Side-chain swaps in an antibody Fv against a Labrenzia monooxygenase

The target is the antibiotic biosynthesis monooxygenase from Labrenzia sp. OB1: MPSSLFIFAEIKPKPEHFKDAQKAIIGILDQTRAESGCRSFKLFEAPDQDTLYLFEEWQDQDALDQHHAQPYTSAVFKAYEGWLAQPPHILPLHGVK

Starting Fv, with each chain numbered sequentially: VH: QVQLQQSGPELVRPGASVKMSCKASGYNFTFTAMHWVKQRPGQALEWIGMIIPINDETTLNQKFRGKATLNVDKSSNTAYMQLSSLTSEDSAVYYCARGLTTLKYWGQGTTLTVSS VL: DIQMTQSPASLSASVGETVTITCRASENIDDELTWYQQKQGKSPQLLVYNADKLAEGVPSRFSGSGSGTQFSLKINSLQPEDFGGYFCQHYYDYPWTFGGGTKLEVK

Here is the predicted structure of the unmutated complex.
Amino acid sequence: MPSSLFIFAEIKPKPEHFKDAQKAIIGILDQTRAESGCRSFKLFEAPDQDTLYLFEEWQDQDALDQHHAQPYTSAVFKAYEGWLAQPPHILPLHGVK
Amino acid sequence: QVQLQQSGPELVRPGASVKMSCKASGYNFTFTAMHWVKQRPGQALEWIGMIIPINDETTLNQKFRGKATLNVDKSSNTAYMQLSSLTSEDSAVYYCARGLTTLKYWGQGTTLTVSS
Amino acid sequence: DIQMTQSPASLSASVGETVTITCRASENIDDELTWYQQKQGKSPQLLVYNADKLAEGVPSRFSGSGSGTQFSLKINSLQPEDFGGYFCQHYYDYPWTFGGGTKLEVK
Repeated sequence: MPSSLFIFAEIKPKPEHFKDAQKAIIGILDQTRAESGCRSFKLFEAPDQDTLYLFEEWQDQDALDQHHAQPYTSAVFKAYEGWLAQPPHILPLHGVK
Repeated sequence: QVQLQQSGPELVRPGASVKMSCKASGYNFTFTAMHWVKQRPGQALEWIGMIIPINDETTLNQKFRGKATLNVDKSSNTAYMQLSSLTSEDSAVYYCARGLTTLKYWGQGTTLTVSS
Repeated sequence: DIQMTQSPASLSASVGETVTITCRASENIDDELTWYQQKQGKSPQLLVYNADKLAEGVPSRFSGSGSGTQFSLKINSLQPEDFGGYFCQHYYDYPWTFGGGTKLEVK
């Protein structure tokens, strides 16, 4: 019944940096999932290994803000500046019952 | 530590356009939405729309289509709103605020006066 | 668009009293409702989110309740700093809309 903040992200790395981008998010999965406000944080790849997808569920906006403030999250954002073929597509979503 | 600093008051004539700014600091500007809200005395606040800086995606209240244009400059962490074809109905305080759902941090407001 | 109907528009009360402000949504918004306080000439300040969750730093004399279409903000034992404006806002669907506001004045 309590609402969550859902985020879907589509990440398209340059081909030569796909594994780098994937590894960077894998490297923060345990820390991210351990954050008290993180309800779900799942990484997926497209079958052709050209796109990464994140599905995130956060308790609320404060929880997401805290995640974005973590040094490990900031390090991923910084690394991605050189690795992405295009800007990420970020969708905030509502849950449907 | 999160701060949203808005540009100063504007006095403009009907028919003109105005561009106001909202400079953000203390958070990652690119990954959260910036919203704009209109406040006139005696009326409910009105949500104008939002922009997500990382990809420039904009969602506008249909009431403000053709009136408001939202932009960002990621290099300066600044959001902009332009209001066109100004009338006295556009006289208001305009706020920027950040968040994907809850608007915890607001700018101090920019007062716009449209006067003949 | 989802309409938010807030009542009362104006309320007079004394320090120490308990007051309740209500918002009604024209359609179901689950618990996706915020309450803000706004002092004269100042920016809005978040009080409550998700209908009943108190924002950080907000005194416990404030509480929110409700779900679906009916919501309330309660202020127990009013303090001098509590006088000012209050309004609700839903974030369930676009466009986001606000209640008409309540002016809480000292009696």

All structures and binding changes here were predicted by computer, and none was measured in the lab.

1. Where heavy L100Y, heavy T102N and light E32Y were made, predicted affinity climbed sharply. In CDR-H3, heavy Y100 kept leucine's backbone hydrogen bond to target Q61 and also settled against target L5, I7, L64 and P92, a greasy patch suited to a large ring. Light Y32 traded a hydrogen bond to target H94 for packing against S3 and H94, while heavy N102, like the threonine, only grazed target Q61. Filling the patch looked important, though the swaps shared the credit. This variant became the incumbent.

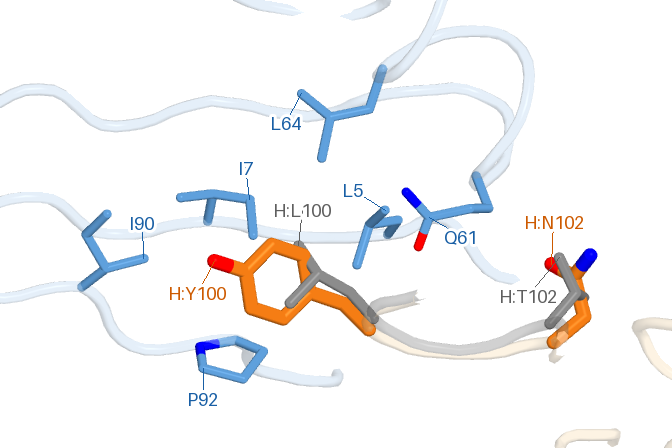
Heavy L100Y and T102N near target L5, I7, Q61, L64 and P92, with old side chains gray, new ones orange and target residues blue. Here and below, any dashes link polar atoms that lie close in one sampled model; the text follows the consensus of the predictions, so the two can differ.

2. Change: heavy N102I. Effect on the predicted hold on the target: looser. Isoleucine lost the faint touch with target Q61, and nearby heavy Y100 shifted from target L5 toward I90. The branched side chain may have disturbed how CDR-H3 sat, so asparagine stayed.

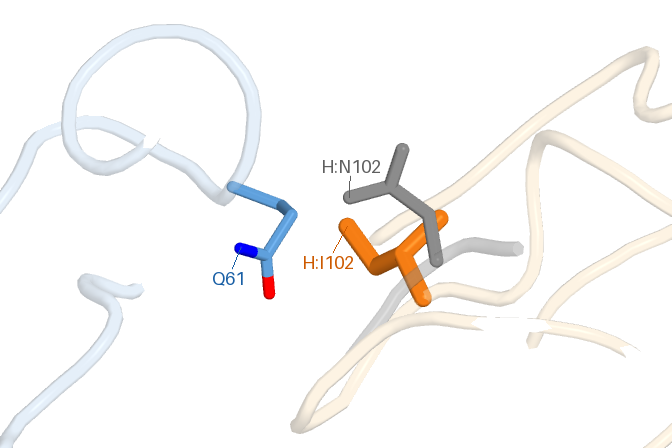
Heavy N102I beside target Q61.

3. Judged against the incumbent, heavy T101I, heavy K104S and light Y32D conferred greatly diminished predicted binding. The complex could not be modelled reliably, leaving only the old contacts as clues. Heavy T101 had rested against target L5, heavy K104 had formed a salt bridge with target D62, and light Y32 had covered target S3 and H94. Losing any of these could have mattered, and none of the swaps was kept.

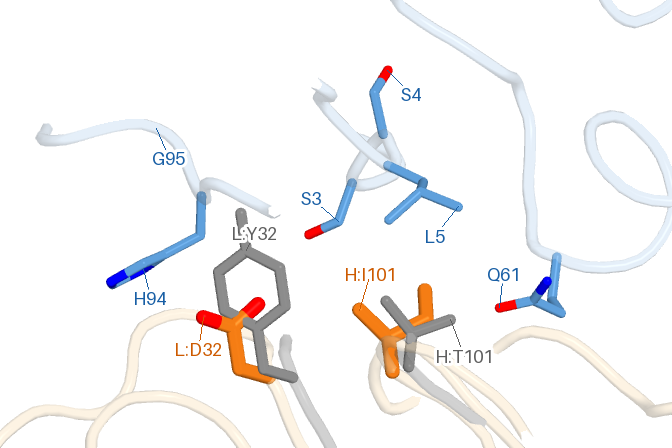
Light Y32D and heavy T101I near target S3, L5, Q61 and H94.

4. Where heavy Y100S and light Y49R were made, expected affinity fell steeply, and no trustworthy binding mode emerged. Serine was presumably too small and polar for the hydrophobic patch. Light Y49, a framework residue, had lain against target D60 and hydrogen-bonded to it. Arginine could in principle pair with that aspartate, but its own effect could not be separated out.

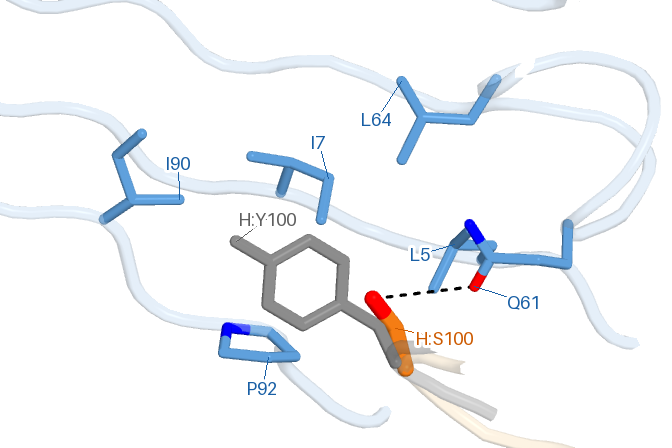
Heavy Y100S with target L5, I7, L64 and P92.

5. Change: heavy Y100K and light Y32F. Effect on the modelled hold: much looser. Again the Fv found no dependable placement. Light F32 only dropped a hydroxyl, whereas heavy K100 replaced the ring on the nonpolar patch with a flexible, charged chain. That made lysine the likelier cause, though it was not tested alone.

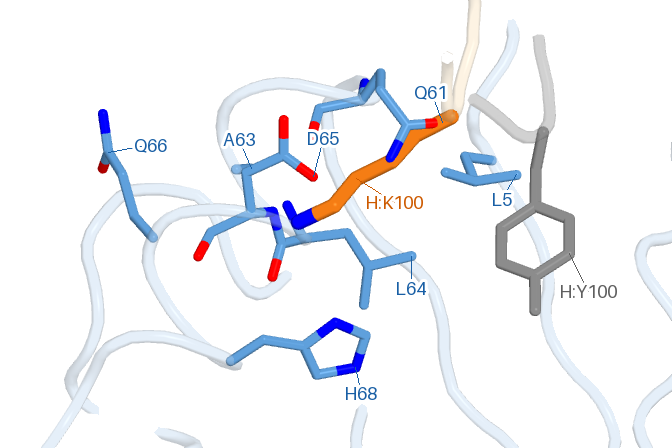
Heavy Y100K, laid onto the earlier design's pose, near target L5, Q61, L64 and D65.

6. Judged against the incumbent, light Y92T conferred essentially no change in predicted binding. This CDR-L3 residue hydrogen-bonded to target H94 through its backbone, which threonine did just as well. That probably explained why the ring was dispensable. The incumbent kept its tyrosine.

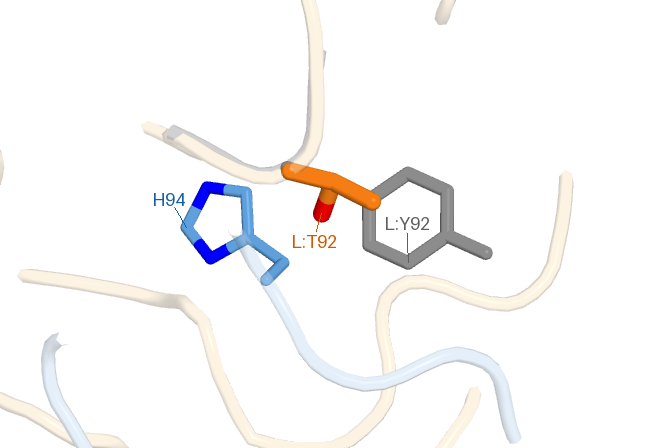
Light Y92T next to target H94.

7. Where heavy Y100I was made, computed affinity slipped. Isoleucine held the backbone bond to target Q61 and still met I7 and P92, but it no longer reached L5 or L64. As a lone swap, it gave the cleanest evidence that this patch rewarded size and reach as well as hydrophobicity. Tyrosine stayed.

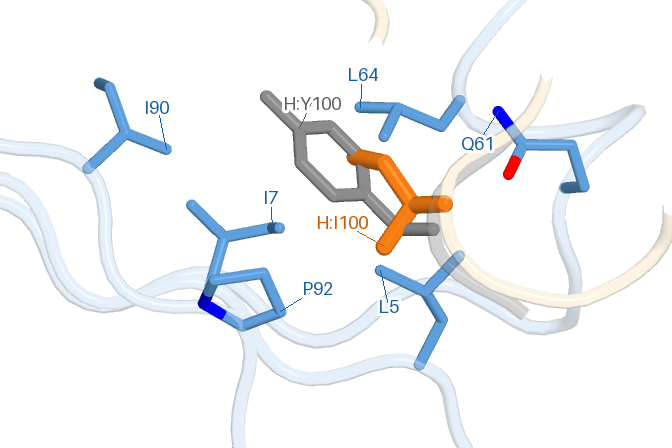
Heavy Y100I with target L5, I7, Q61, L64 and P92.

8. Change: heavy N55L. Effect on the predicted hold: far looser. In CDR-H2, the asparagine had hydrogen-bonded to the backbone of target P88, and without it the model could not settle on a complex. Leucine is similar in size but has no side-chain donor, so that bond was probably an anchor.

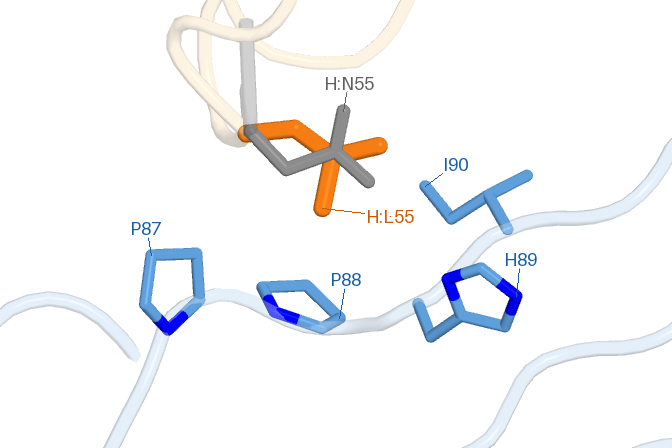
Heavy N55L near target P87, P88, H89 and I90.

9. Judged against the incumbent, heavy N28P conferred improved predicted binding. This CDR-H1 position stayed on the fringe, brushing target F77 before and H68 afterward. The new packing appeared elsewhere: heavy F31 against target H68, heavy I54 against target F77 and heavy Y100 against target I90. Proline may have helped by restricting the loop's shape. This variant took over as the incumbent.

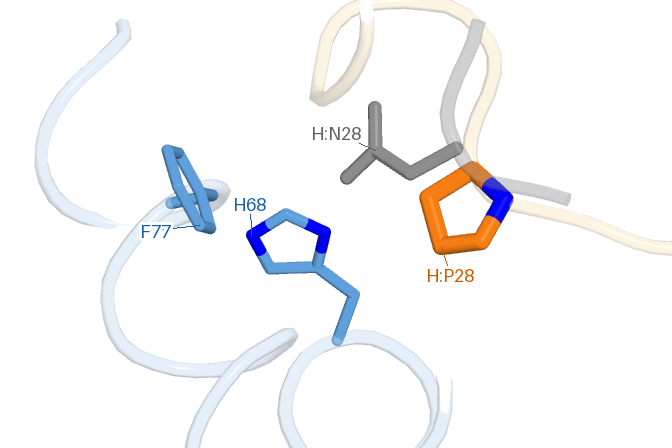
Heavy N28P near target H68 and F77.

10. Where heavy G99D was made, predicted affinity dropped heavily. Glycine had hardly met target Q61, and aspartate pressed against it. Light D31 gained a salt bridge to target K97, but heavy Y100 lost target L5 and I90, and heavy I54 lost target F77. The added bulk, or a negative charge near target D62 and D65, may have pushed CDR-H3 out of place. Glycine stayed.

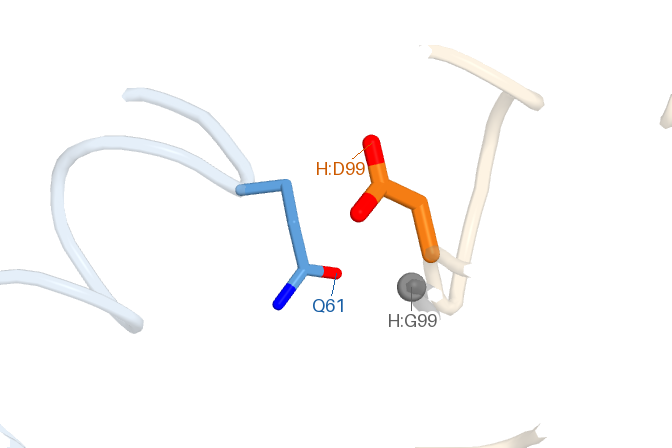
Heavy G99D against target Q61.

11. Change: heavy F31L, light Y49F and light Y94V. Effect on the expected hold: neither appreciably tighter nor looser. Heavy L31 covered target H68 and F77 as phenylalanine had. Light F49 lost the hydrogen bond to target D60 but still lay against it, and light V94 gave up only a marginal touch with target P92. Preserved packing seemed sufficient, although opposing effects could have cancelled. The incumbent stood.

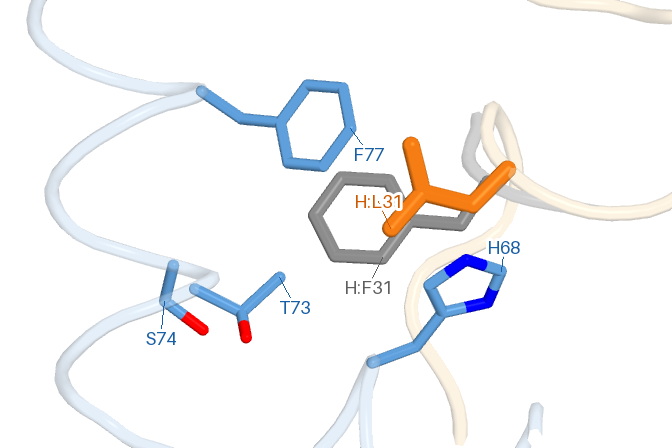
Heavy F31L with target H68, T73, S74 and F77.

12. Judged against the incumbent, heavy R98K, light D31Y and light K53V conferred diminished computed binding. Heavy K98 retained the salt bridge to target D65. Light Y31, however, merely leaned on target S3, where aspartate had hydrogen-bonded to both side chain and backbone, and light V53 lost lysine's contact with target P2. Heavy Y100 also came off target L5. A weaker grip on the target's N-terminus was a plausible cause, and the set was dropped.

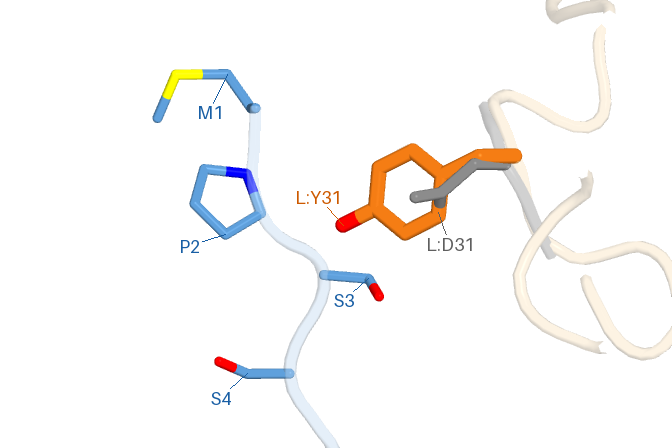
Light D31Y beside target M1, P2, S3 and S4.

13. Where heavy T30I and D56G were made, predicted affinity climbed. Neither position, in CDR-H1 and CDR-H2 respectively, touched the target consistently before or after. Heavy F31 picked up target T73 while heavy Y100 let go of target I90, so the contacts did not really explain the gain. Both swaps went into the new incumbent.

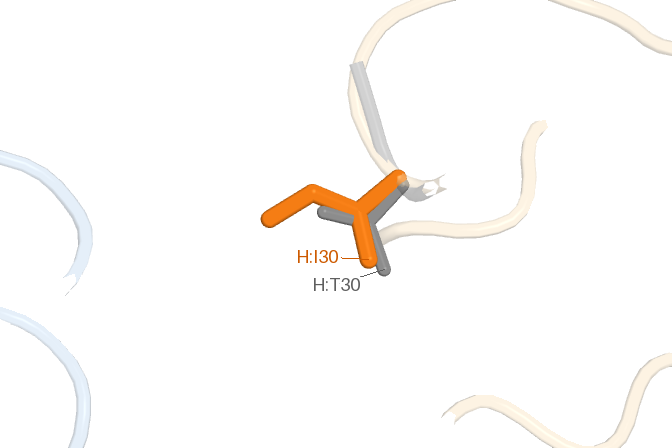
Heavy T30I, with no target residue close enough to draw.

14. Change: heavy R98Y and light Y49I. Effect on the modelled hold: much looser. Heavy Y98 hydrogen-bonded to target Q61 and D65, but the salt bridge to D65 was gone. Light I49 scarcely reached target D60, which both aromatic residues had contacted. The neutral hydrogen bonds apparently could not make up for the lost charge pair, the lost ring, or both. Neither swap was kept.

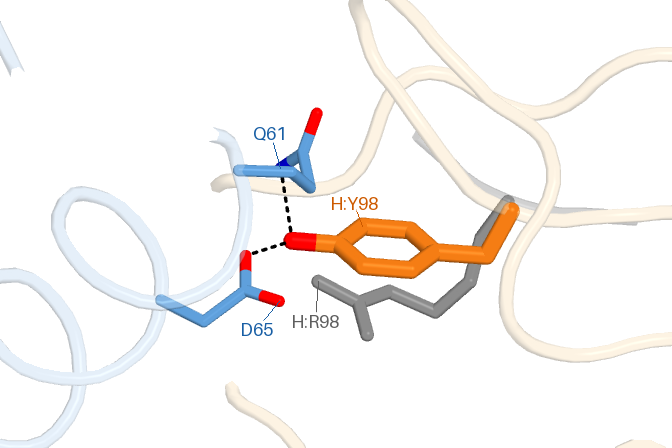
Heavy R98Y with target Q61 and D65.

15. Judged against the incumbent, heavy P28N conferred no real change in predicted binding. The restored asparagine skimmed target S74 instead of H68, and heavy Y100 regained target I90. Proline's earlier advantage thus looked modest or dependent on its surroundings, which by now included heavy I30 and G56. The incumbent retained proline.

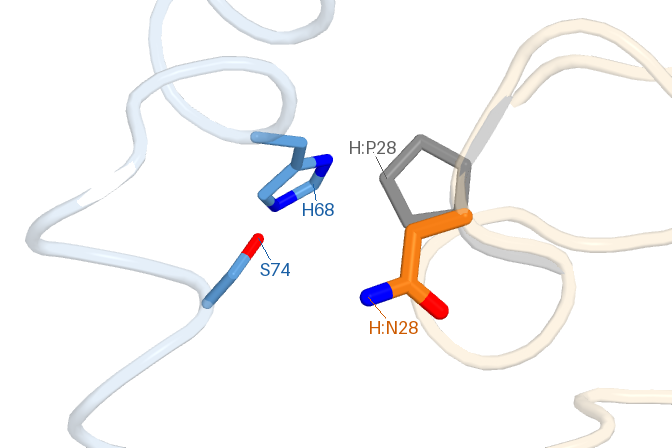
Heavy P28N near target H68 and S74.

The best design was variant 13, carrying heavy N28P, T30I, D56G, L100Y and T102N plus light E32Y. It had a confidently modelled interface and was predicted to bind far better than the starting Fv.

Its sequence: VH: QVQLQQSGPELVRPGASVKMSCKASGYPFIFTAMHWVKQRPGQALEWIGMIIPINGETTLNQKFRGKATLNVDKSSNTAYMQLSSLTSEDSAVYYCARGYTNLKYWGQGTTLTVSS VL: DIQMTQSPASLSASVGETVTITCRASENIDDYLTWYQQKQGKSPQLLVYNADKLAEGVPSRFSGSGSGTQFSLKINSLQPEDFGGYFCQHYYDYPWTFGGGTKLEVK

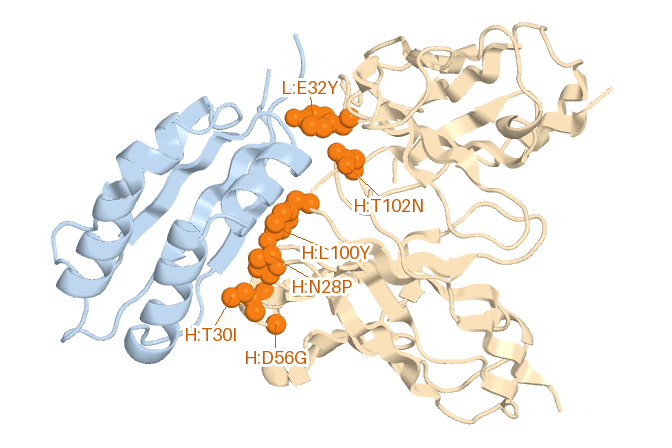
The final complex, with the target pale blue, the binder pale orange and side chains that differ from the start as orange spheres.

For this target, the predictions favored a large aromatic at heavy 100 spanning target L5, I7, L64 and P92, with glycine at heavy 99 and backbone bonds from heavy 100 and 101 to target Q61. They also favored a hydrogen-bond donor at heavy 55 for the backbone of target P88. Variants changed at several sites pointed, less firmly, to positive charges at heavy 98 and 104 for target D65 and D62, a ring at light 49 against target D60, and aspartate and tyrosine at light 31 and 32 around target S3 and H94. Heavy 31 accepted either phenylalanine or leucine against target H68 and F77, and light 92 did not need its ring. The choices to avoid, on these predictions, were smaller or charged residues at heavy 100, aspartate at heavy 99, leucine at heavy 55 and isoleucine at heavy 102.